The target was the HTH-type transcriptional regulator BenM from Clostridia.

Target sequence: MNLYHLRYFSTLAHIEHYTKAADILAITQPSLSYAISTLEEELGVKLFEKNGRNVTLTKYGKVFLNDVEEVLNRLDSSVNSLKLAGKGEGCIDVAFLRTLGIDFLPKIMRGFLAANPTKKIDFNLYCDKVLTADILNGLKEKKYDLGFCSMIDNEPLIEFIPVARQELVVIVPSDHPLAAKEEVCLEDTIPYKQIIFKKRSGLRHIIDGLFERIGQKPDVAYEIDEDQVAAGFVSNGFGICVAPNIPILQSLNVKILPLVSPSWQRNFYMAMLKNVYHPPVVEAFKKYVIEQAQKEWDYKTS

Starting minibinder sequence: MTEAQRRRAEELIAIQEELGRRNPGAFAAHLQAVEGLREMREKLAAGTVTDRDLRYFRAVVRITITDFGTAADLDLLERADR

The predicted pose of the binder on its target:
């Protein structure tokens, strides 16, 4: 069965005249007649019958036309979608560690979409994987286009580009005595009531360890599960908090103080397969991410 | 330091040492993993390990596994919590 013959059949069915349909198709009438006869011979039925100087569909021709047009429309839709992908439109499959979904990824996606306002770009987001290794396996299986994760040694198929850093800060009310400082050591926090994370939080044990390093215990006012909730209580004067530097802090009435001793930081990377074809929209997003990371990386190191 | 604290420290050290052996470049770039392992070894040798030390180091090991470990490493960590 020939795809050209199916298109010829569809056109003849609508035009109902061999010579006129052949003219529209830019082929000879004998070529059109041969294509239709070949198709009818293969199917073992007549699709057309004479109607004076014209032709009309048989009962079987009508049924076949409906099916043929559905198939051709589905194929043409698929072809058009690929042509749009060639123009930098389409969907980007992104996997990421949950901590990168709080600030980094939403911010960079928003910036990319804002830089491409006339293009139809969508994201599929995958944050159900707990480990970097699982994200990298998804990249190798071509389930994901990009990963935002840590790095792993001996991954020759994967390119890793540093894109983000997680840091701890001390947040205080804007009118707090510490707010006069540019930066703080953890010892500076000891005189003040503090909001800490509950013991089931992984951050709680990290922060407890930092206090242990200075040999002191915080004077705890409240234990809170969530960063946003803790920041809300700090902004309303219930205490100070050692917390990750997250974007909601900028919208609250708090002073953000870099914690310079003891220090804590964690680096994150964009990961993708080397030496494979990537859709133009994926390449455009990759370039945007690299450009934004270079600006922030150069700014912090200067 | 109790016998339970010593055994727990040894278990966590073993997990972290294996992670570092398999991923020496990633481990060296992960400063808290490097420092945490060194500190836990020193405290174990001095017999000064506390429950707070173990909770901190366990949290560092857990982050290390997220960053460059496997599901098998996570299973080992969770069994060691018993």
């Amino acid at each position: 069965m020939n795809l050209y013959h199916l298109r010829y059949f569809s056109t003849l069915a609508h035009i109902e005249h061999y010579t006129k349909a052949a003219d529209i198709l830019a082929i000879t009438q004998p070529s059109l007649s041969y294509a239709i006869s070949t198709l009818e011979e293969e199917l073992g039925v007549k699709l057309f019958e004479k109607n004076g100087r014209n032709v009309t569909l048989t009962k079987y021709g009508k049924v076949f036309l409906n099916d043929v047009e559905e198939v051709l429309n589905r194929l043409d839709s698929s072809v058009n979608s690929l042509k749009l992908a060639g123009k930098g439109e389409g969907c980007i499959d992104v996997a990421f560690l949950r901590t990168l979904g709080i600030d980094f990824l939403p911010k960079i996606m928003r910036g990319f979409l804002a830089a491409n306002p006339t293009k139809k770009i969508d994201f599929n987001l995958y944050c159900d994987k707990v480990l970097t290794a699982d994200i990298l396996n998804g990249l190798k299986e071509k389930k994901y286009d990009l990963g935002f994760c840590s790095m792993i040694d001996n991954e020759p198929l994967i390119e890793f580009i540093p894109v983000a850093r997680q840091e701890l800060v001390v947040i205080v009310p804007s009118d707090h005595p510490l707010a006069a400082k540019e930066e703080v050591c953890l010892e500076d926090t000891i005189p003040y009531k503090q909001i800490i994370f509950k013991k089931r939080s992984g951050l709680r044990h990290i922060i407890d360890g930092l206090f242990e390093r200075i040999g002191q215990k915080p004077d705890v006012a409240y234990e809170i599960d969530e960063d946003q909730v803790a920041a809300g209580f700090v902004s309303n004067g219930f205490g100070i908090c050692v917390a990750p530097n997250i974007p909601i802090l900028q919208s609250l009435n708090v002073k953000i103080l870099p914690l310079v001793s003891p220090s804590w930081q964690r680096n994150f990377y964009m990961a993708m397969l080397k030496n494979v074809y990537h859709p133009p929209v994926v390449e455009a997003f990759k370039k945007y991410v690299i450009e934004q990371a270079q600006k922030e990386w150069d700014y912090k190191t200067s | 330091m109790t016998e339970a604290q010593r055994r727990r420290a040894e278990e966590l050290i073993a997990i972290q040492e294996e992670l570092g052996r398999r991923n020496p470049g990633a481990f060296a770039a992960h400063l808290q993993a490097v420092e945490g392992l060194r500190e836990m070894r020193e405290k174990l040798a001095a017999g000064t390990v506390t429950d707070r030390d173990l909770r901190y180091f366990r949290a560092v090991v857990r982050i290390t596994i997220t960053d460059f470990g496997t599901a098998a490493d996570l299973d080992l960590l969770e069994r060691a919590d018993r």

All structures and outcomes described here were predicted by a model, and none was measured in an experiment.

## Mutant 1: Thr66→Glu and Asp67→His

Both replacements lay in binder helix 4. Thr66 rested against the target's Leu97, Asp67 met the target's Ser150 and formed a salt bridge with its Arg266, and both hydrogen-bonded through their backbones to target Thr132. The mutant ranked far worse than the starting design, which remained the baseline. No reliable binding pose emerged. Loss of the salt bridge may have contributed, but the replacements could not be judged separately.

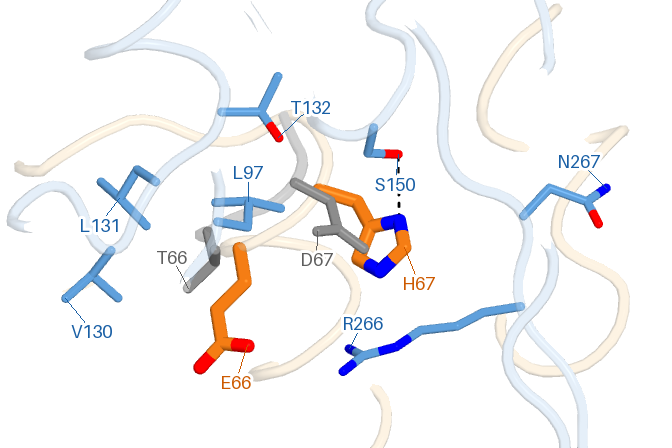
Thr66→Glu and Asp67→His near target Leu97, Thr132, Ser150 and Arg266, with old side chains in gray, new ones in orange and target residues in blue. Dashes in these pictures mark polar contacts in a single prediction; the text counts only contacts that most of the models share.

## Mutant 2: Thr70→Leu

Thr70, in a binder loop, only grazed the target's Leu131. With leucine there, the design ranked far worse and could not be placed confidently on the target. So faint a contact did not explain the drop, although the loop may have depended on a small polar residue for its shape.

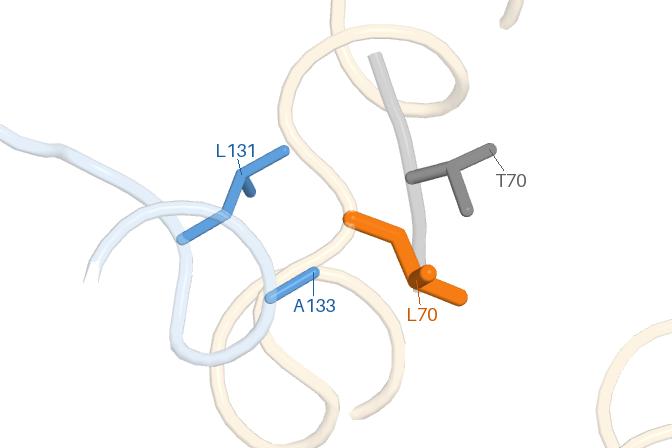
Thr70→Leu, laid onto the earlier design's pose, beside target Leu131 and Ala133.

## Mutant 3: Asp67→Asn

This replacement put a neutral amide in place of the binder carboxylate that paired with target Arg266. It ranked far worse than the baseline, and the binding pose became uncertain. Because asparagine is close to aspartate in size and shape, the negative charge was probably what mattered.

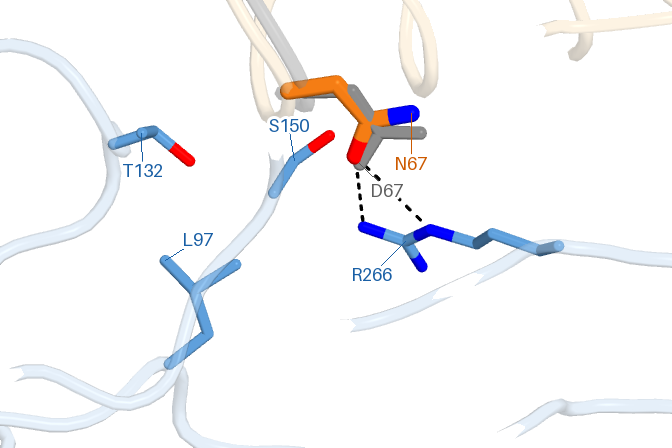
Asp67→Asn among target Leu97, Thr132, Ser150 and Arg266.

## Mutant 4: Ala26→Lys

In binder helix 2, the backbone of Ala26 hydrogen-bonded to Asp153 in a target loop. The lysine mutant ranked far worse and gave no dependable complex. Although a positive charge might seem to suit a nearby aspartate, the long side chain may not have fitted where the backbone approached the target so closely.

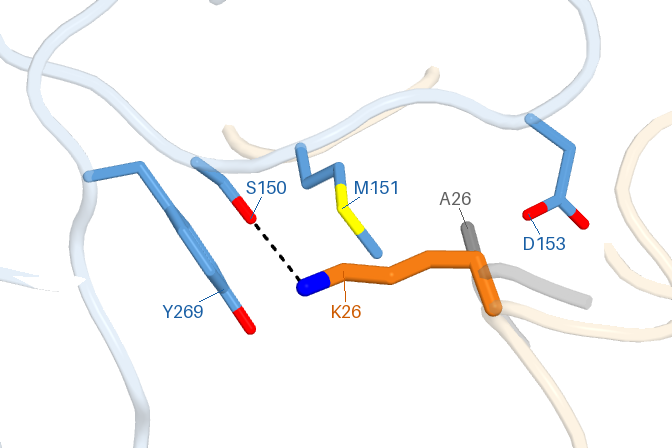
Ala26→Lys near target Ser150, Met151, Asp153 and Tyr269.

## Mutant 5: Tyr56→Ser and Asp67→Tyr

Tyr56, in binder helix 4, lay against the target's Ile206 and Gly209 and hydrogen-bonded to its Arg213, while binder Asp67 paired with target Arg266. Replacing both gave a design that ranked far worse, with no trustworthy pose. Removing the charge at position 67 could have been enough, so the cost of shrinking Tyr56 remained unknown.

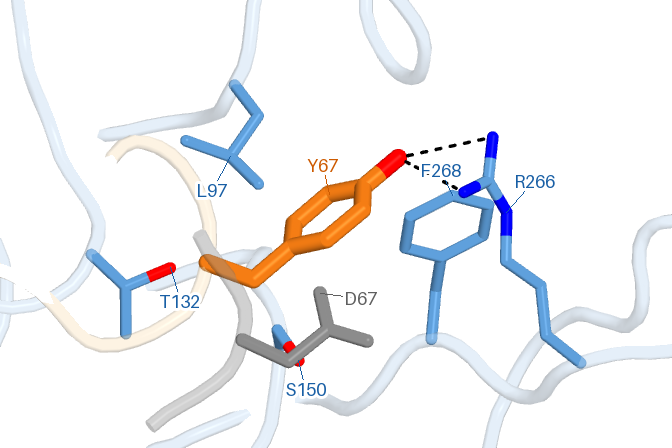
Asp67→Tyr among target Leu97, Thr132, Ser150, Arg266 and Phe268.

## Mutant 6: Gly25→Tyr

Gly25, in binder helix 2, met target Asp153 through a backbone hydrogen bond. The tyrosine mutant ranked better and became the baseline. Tyr25 kept that bond and also packed against Asp153, which probably helped by adding contact surface where there had been no side chain. Elsewhere, binder Asp53 no longer sat near the like charge of target Glu212, and binder Ile63 lost contact with target Ile206.

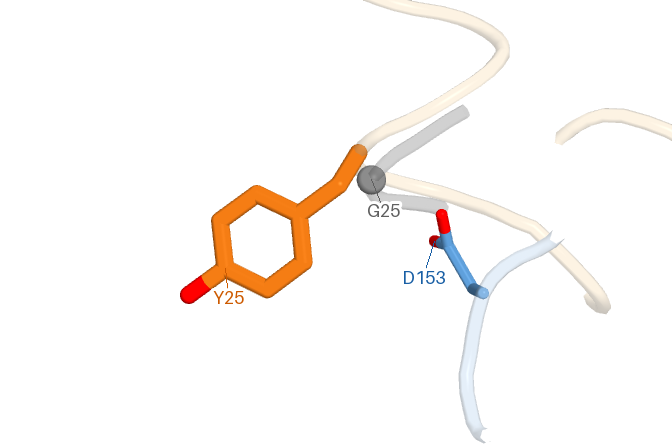
Gly25→Tyr beside target Asp153.

## Mutant 7: Leu31→Gln

Leu31, in binder helix 3, made only glancing contact with target Ser263. Glutamine ranked about the same and was not kept. It brushed the target's Ser263 and Gln265, while binder Ile63 regained its contact with target Ile206. This peripheral position seemed to tolerate a polar side chain of similar size.

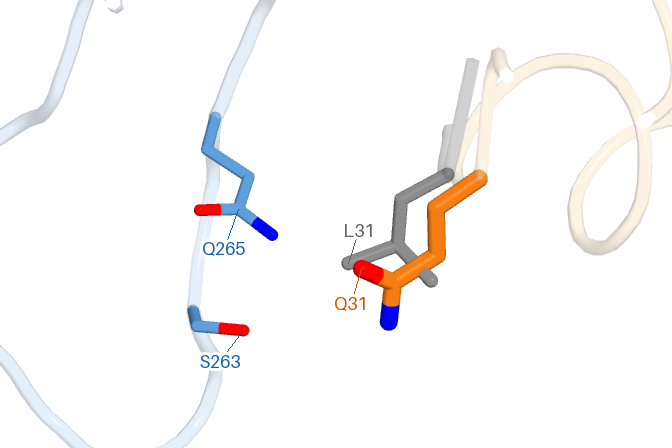
Leu31→Gln near target Ser263 and Gln265.

## Mutant 8: Thr66→Ile and Phe68→Ile

These replacements flanked binder Asp67. Thr66 touched the target's Leu97 and hydrogen-bonded to its Thr132, while Phe68 leaned on target Ile152. The pair ranked better, and both were carried forward. Ile66 retained the Leu97 contact and the backbone-to-backbone bond with Thr132, gave up the other bonding to that residue, and reached target Val130. Ile68 still lay against Ile152. Branched aliphatic side chains may have suited these hydrophobic surfaces better, though neither replacement could be credited alone.

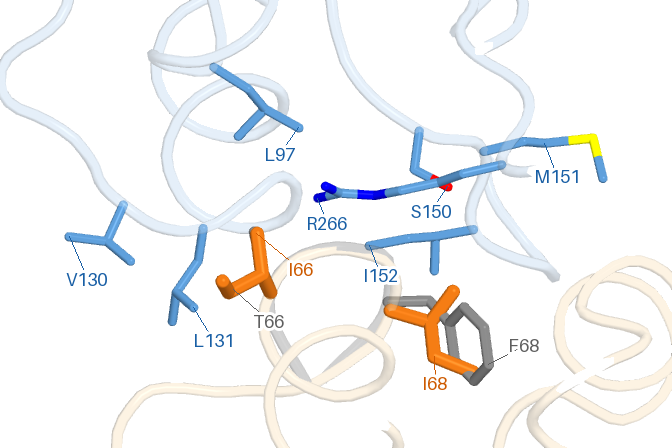
Thr66→Ile and Phe68→Ile near target Leu97, Val130, Leu131 and Ile152.

## Mutant 9: Ala71→Ser

Ala71, in binder helix 5, scarcely reached target Leu131. Serine ranked better and joined the baseline. Its contact with Leu131 was just as faint, so the interface did not account for the gain.

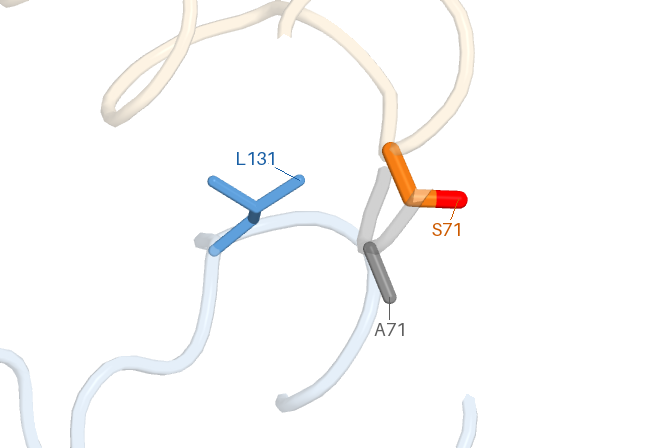
Ala71→Ser beside target Leu131.

## Mutant 10: Glu35→Trp

From binder helix 3, Glu35 hydrogen-bonded to the backbone of target Ser263. With tryptophan in its place, the design ranked far worse. The new side chain only skimmed Ser263 and the hydrogen bond was gone, suggesting that a bulky ring was a poor substitute for a carboxylate against this loop.

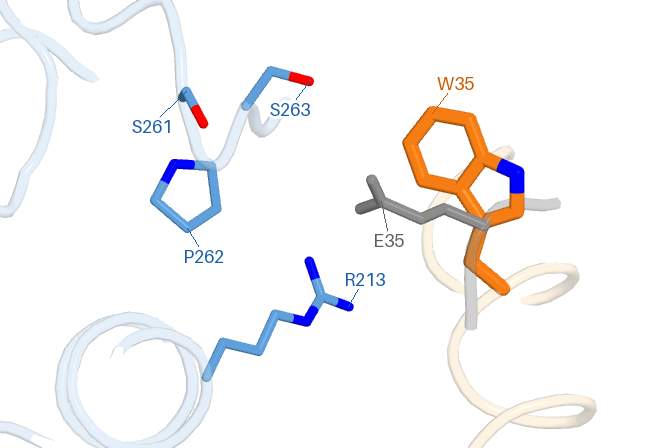
Glu35→Trp near target Arg213, Ser261, Pro262 and Ser263.

## Mutant 11: Pro24→Ile and Ile65→Met

Pro24 in binder helix 2 lightly touched target Asp153, and Ile65 in helix 4 was similarly marginal against target Leu131. The double mutant ranked far worse, and its placement on the target was unresolved. These slight contacts offered no explanation. Proline may have helped shape the start of helix 2, but either replacement could have been responsible.

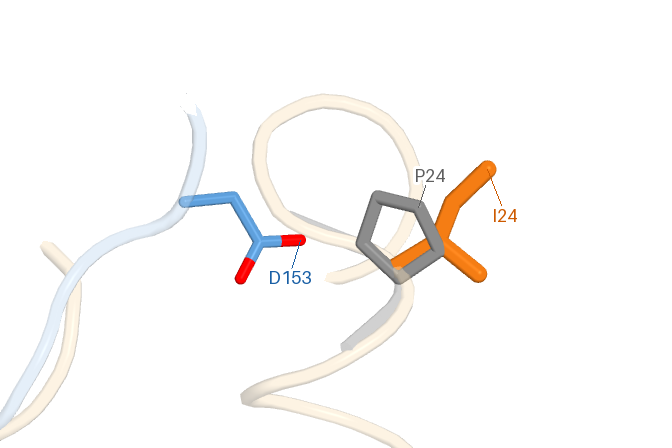
Pro24→Ile, laid onto the earlier design's pose, beside target Asp153.

## Mutant 12: Asp67→Asn

This replacement was repeated on the current baseline, where binder Asp67 still engaged the target's Thr132, Ser150 and Arg266. It again ranked far worse and yielded no reliable pose. The intervening gains apparently could not compensate for the missing salt bridge.

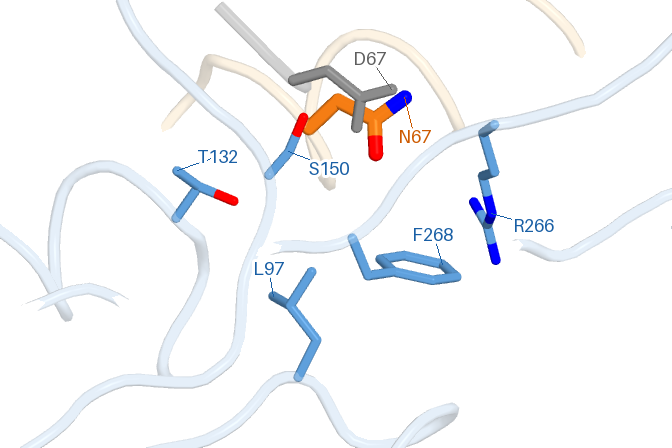
Asp67→Asn among target Leu97, Thr132, Ser150, Arg266 and Phe268.

## Mutant 13: Ala80→Leu

Ala80, in binder helix 5, had no persistent contact with the target. The leucine mutant ranked worse and was dropped. Leu80 made no lasting contact either, so any cause probably lay within the binder, perhaps in the packing of its last helix.

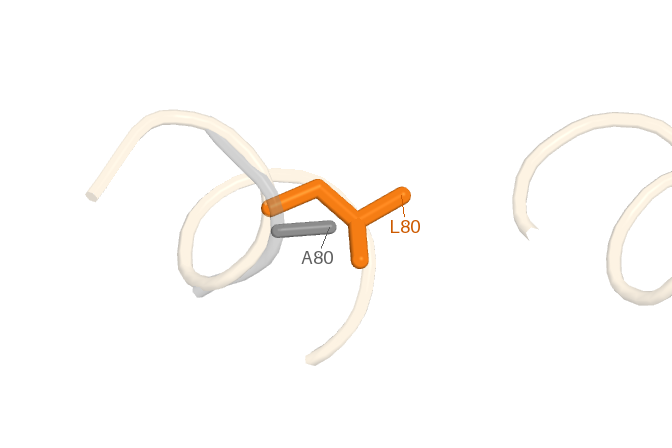
Ala80→Leu, with the old binder laid onto the new pose and no target residue close enough to be drawn.

## Mutant 14: Glu35→Arg

This replacement reversed the charge of binder Glu35, which bonded to the backbone of target Ser263. The result ranked far worse than the baseline. Arg35 still bonded to that backbone but brought a positive charge near target Arg213, making repulsion a plausible cause.

Other contacts shifted too. Binder Gln32, Arg55 and Tyr56 lost their respective interactions with target Gln265, Glu212 and Leu210. Binder Ala26 reached target Ile152, and binder Arg52 paired with target Glu212 while approaching the like charge of target Lys217.

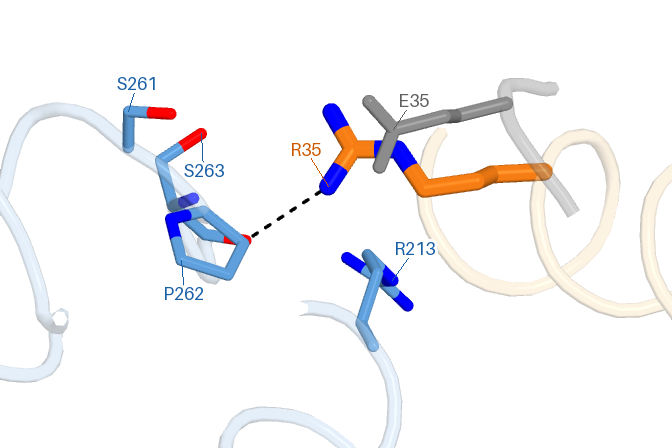
Glu35→Arg near target Arg213, Ser261, Pro262 and Ser263.

## Mutant 15: Leu31→Phe

In this baseline, binder Leu31 packed against target Gln265. Phenylalanine ranked worse. The ring found no stable contact, and binder Gln32, Arg55 and Tyr56 lost the same interactions as in the preceding mutant. Binder Arg52 gained a salt bridge to target Glu212, and binder Tyr56 and Ala59 met target Ile206. Since glutamine had been tolerated, the ring's bulk or rigidity may have nudged the binder out of position.

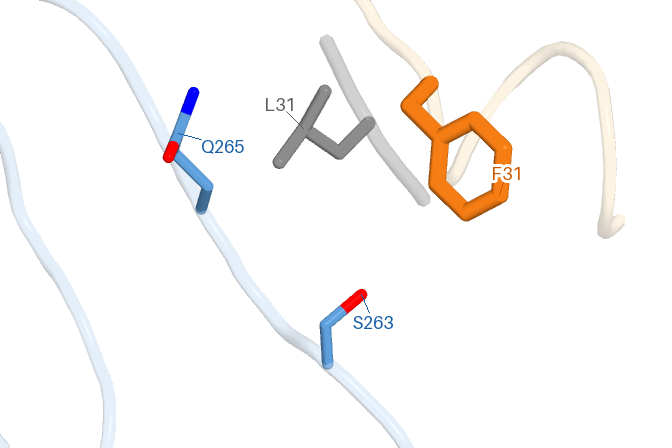
Leu31→Phe near target Ser263 and Gln265.

## Mutant 16: Glu35→Tyr

Tyrosine took the place of binder Glu35, the hydrogen-bond partner of the target's Ser263 backbone. This mutant ranked far worse, and Tyr35 held no consistent contact with the target. Every replacement tried here had added bulk and removed a negative charge near target Arg213, and either change could have explained their shared outcome.

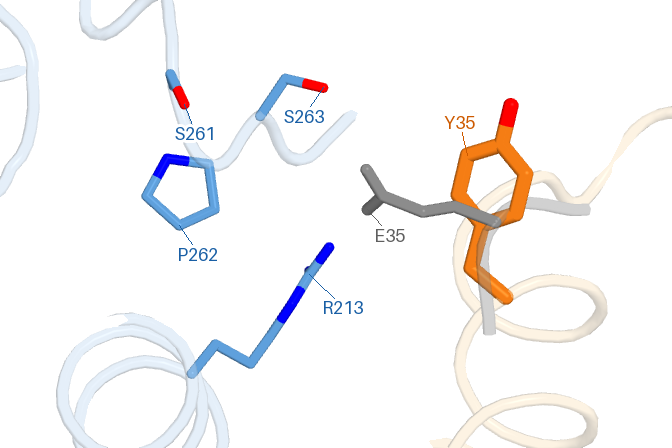
Glu35→Tyr near target Arg213, Ser261, Pro262 and Ser263.

## Mutant 17: Tyr25→Arg and Ala80→Leu

Binder Tyr25 lay against target Asp153 and bonded to it through the backbone, whereas binder Ala80 was away from the interface. Together, the replacements ranked worse and were not retained. Arg25 kept the backbone bond but lost the packing and formed no salt bridge. Leu80 stayed clear of the target, and binder Gln32 gained a hydrogen bond to the backbone of target Ser263. Because Ala80→Leu had ranked worse alone, the decline could not be assigned to arginine.

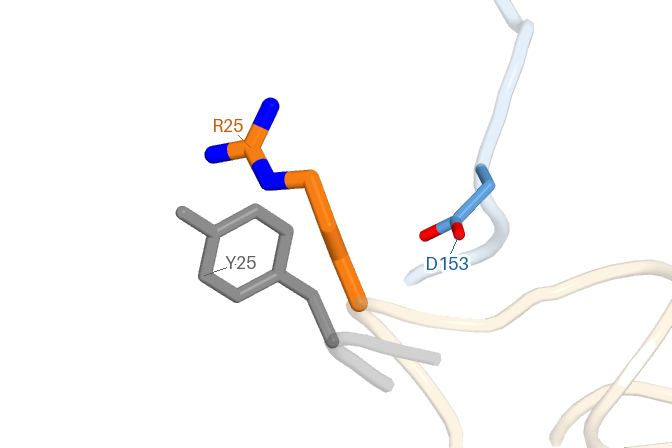
Tyr25→Arg beside target Asp153.

## The final design and the target's preferences

The best design was mutant 9, which carried Gly25→Tyr, Thr66→Ile, Phe68→Ile and Ala71→Ser. It ranked far better than the start, and its interface was predicted with confidence.

Final sequence: MTEAQRRRAEELIAIQEELGRRNPYAFAAHLQAVEGLREMREKLAAGTVTDRDLRYFRAVVRITIIDIGTSADLDLLERADR

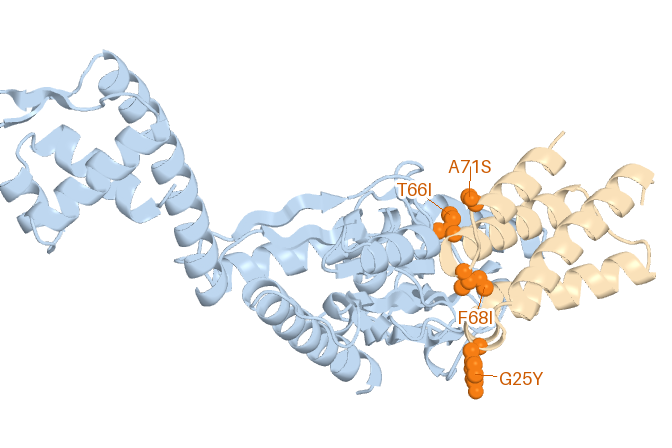
The final complex, with the target in pale blue, the binder in pale orange and the side chains that differ from the start as orange spheres.

The predictions most clearly favored acidic residues at binder positions 67 and 35: aspartate paired with target Arg266, and glutamate bonded to the backbone of target Ser263. Around Asp67 they favored isoleucines at 66 and 68, tested only together, against target Leu97 and Ile152. At target Asp153, they favored a close backbone approach, with tyrosine at binder position 25 and a small alanine at 26. Serine at 71 was preferred for no evident interfacial reason.

The modelled interface also included binder Gln32 and Ile63 against target Trp264, and salt bridges from binder Glu39 and Arg55 to target Arg213 and Glu212, respectively. Binder Tyr56 covered target Gly209, Leu210 and Arg213. None of these binder positions was tested alone.

The predictions disfavored neutralizing Asp67, placing aromatic or positive side chains at 35, and introducing larger residues at 26, 31, 70 or 80, even where the original binder residue had little or no contact with the target.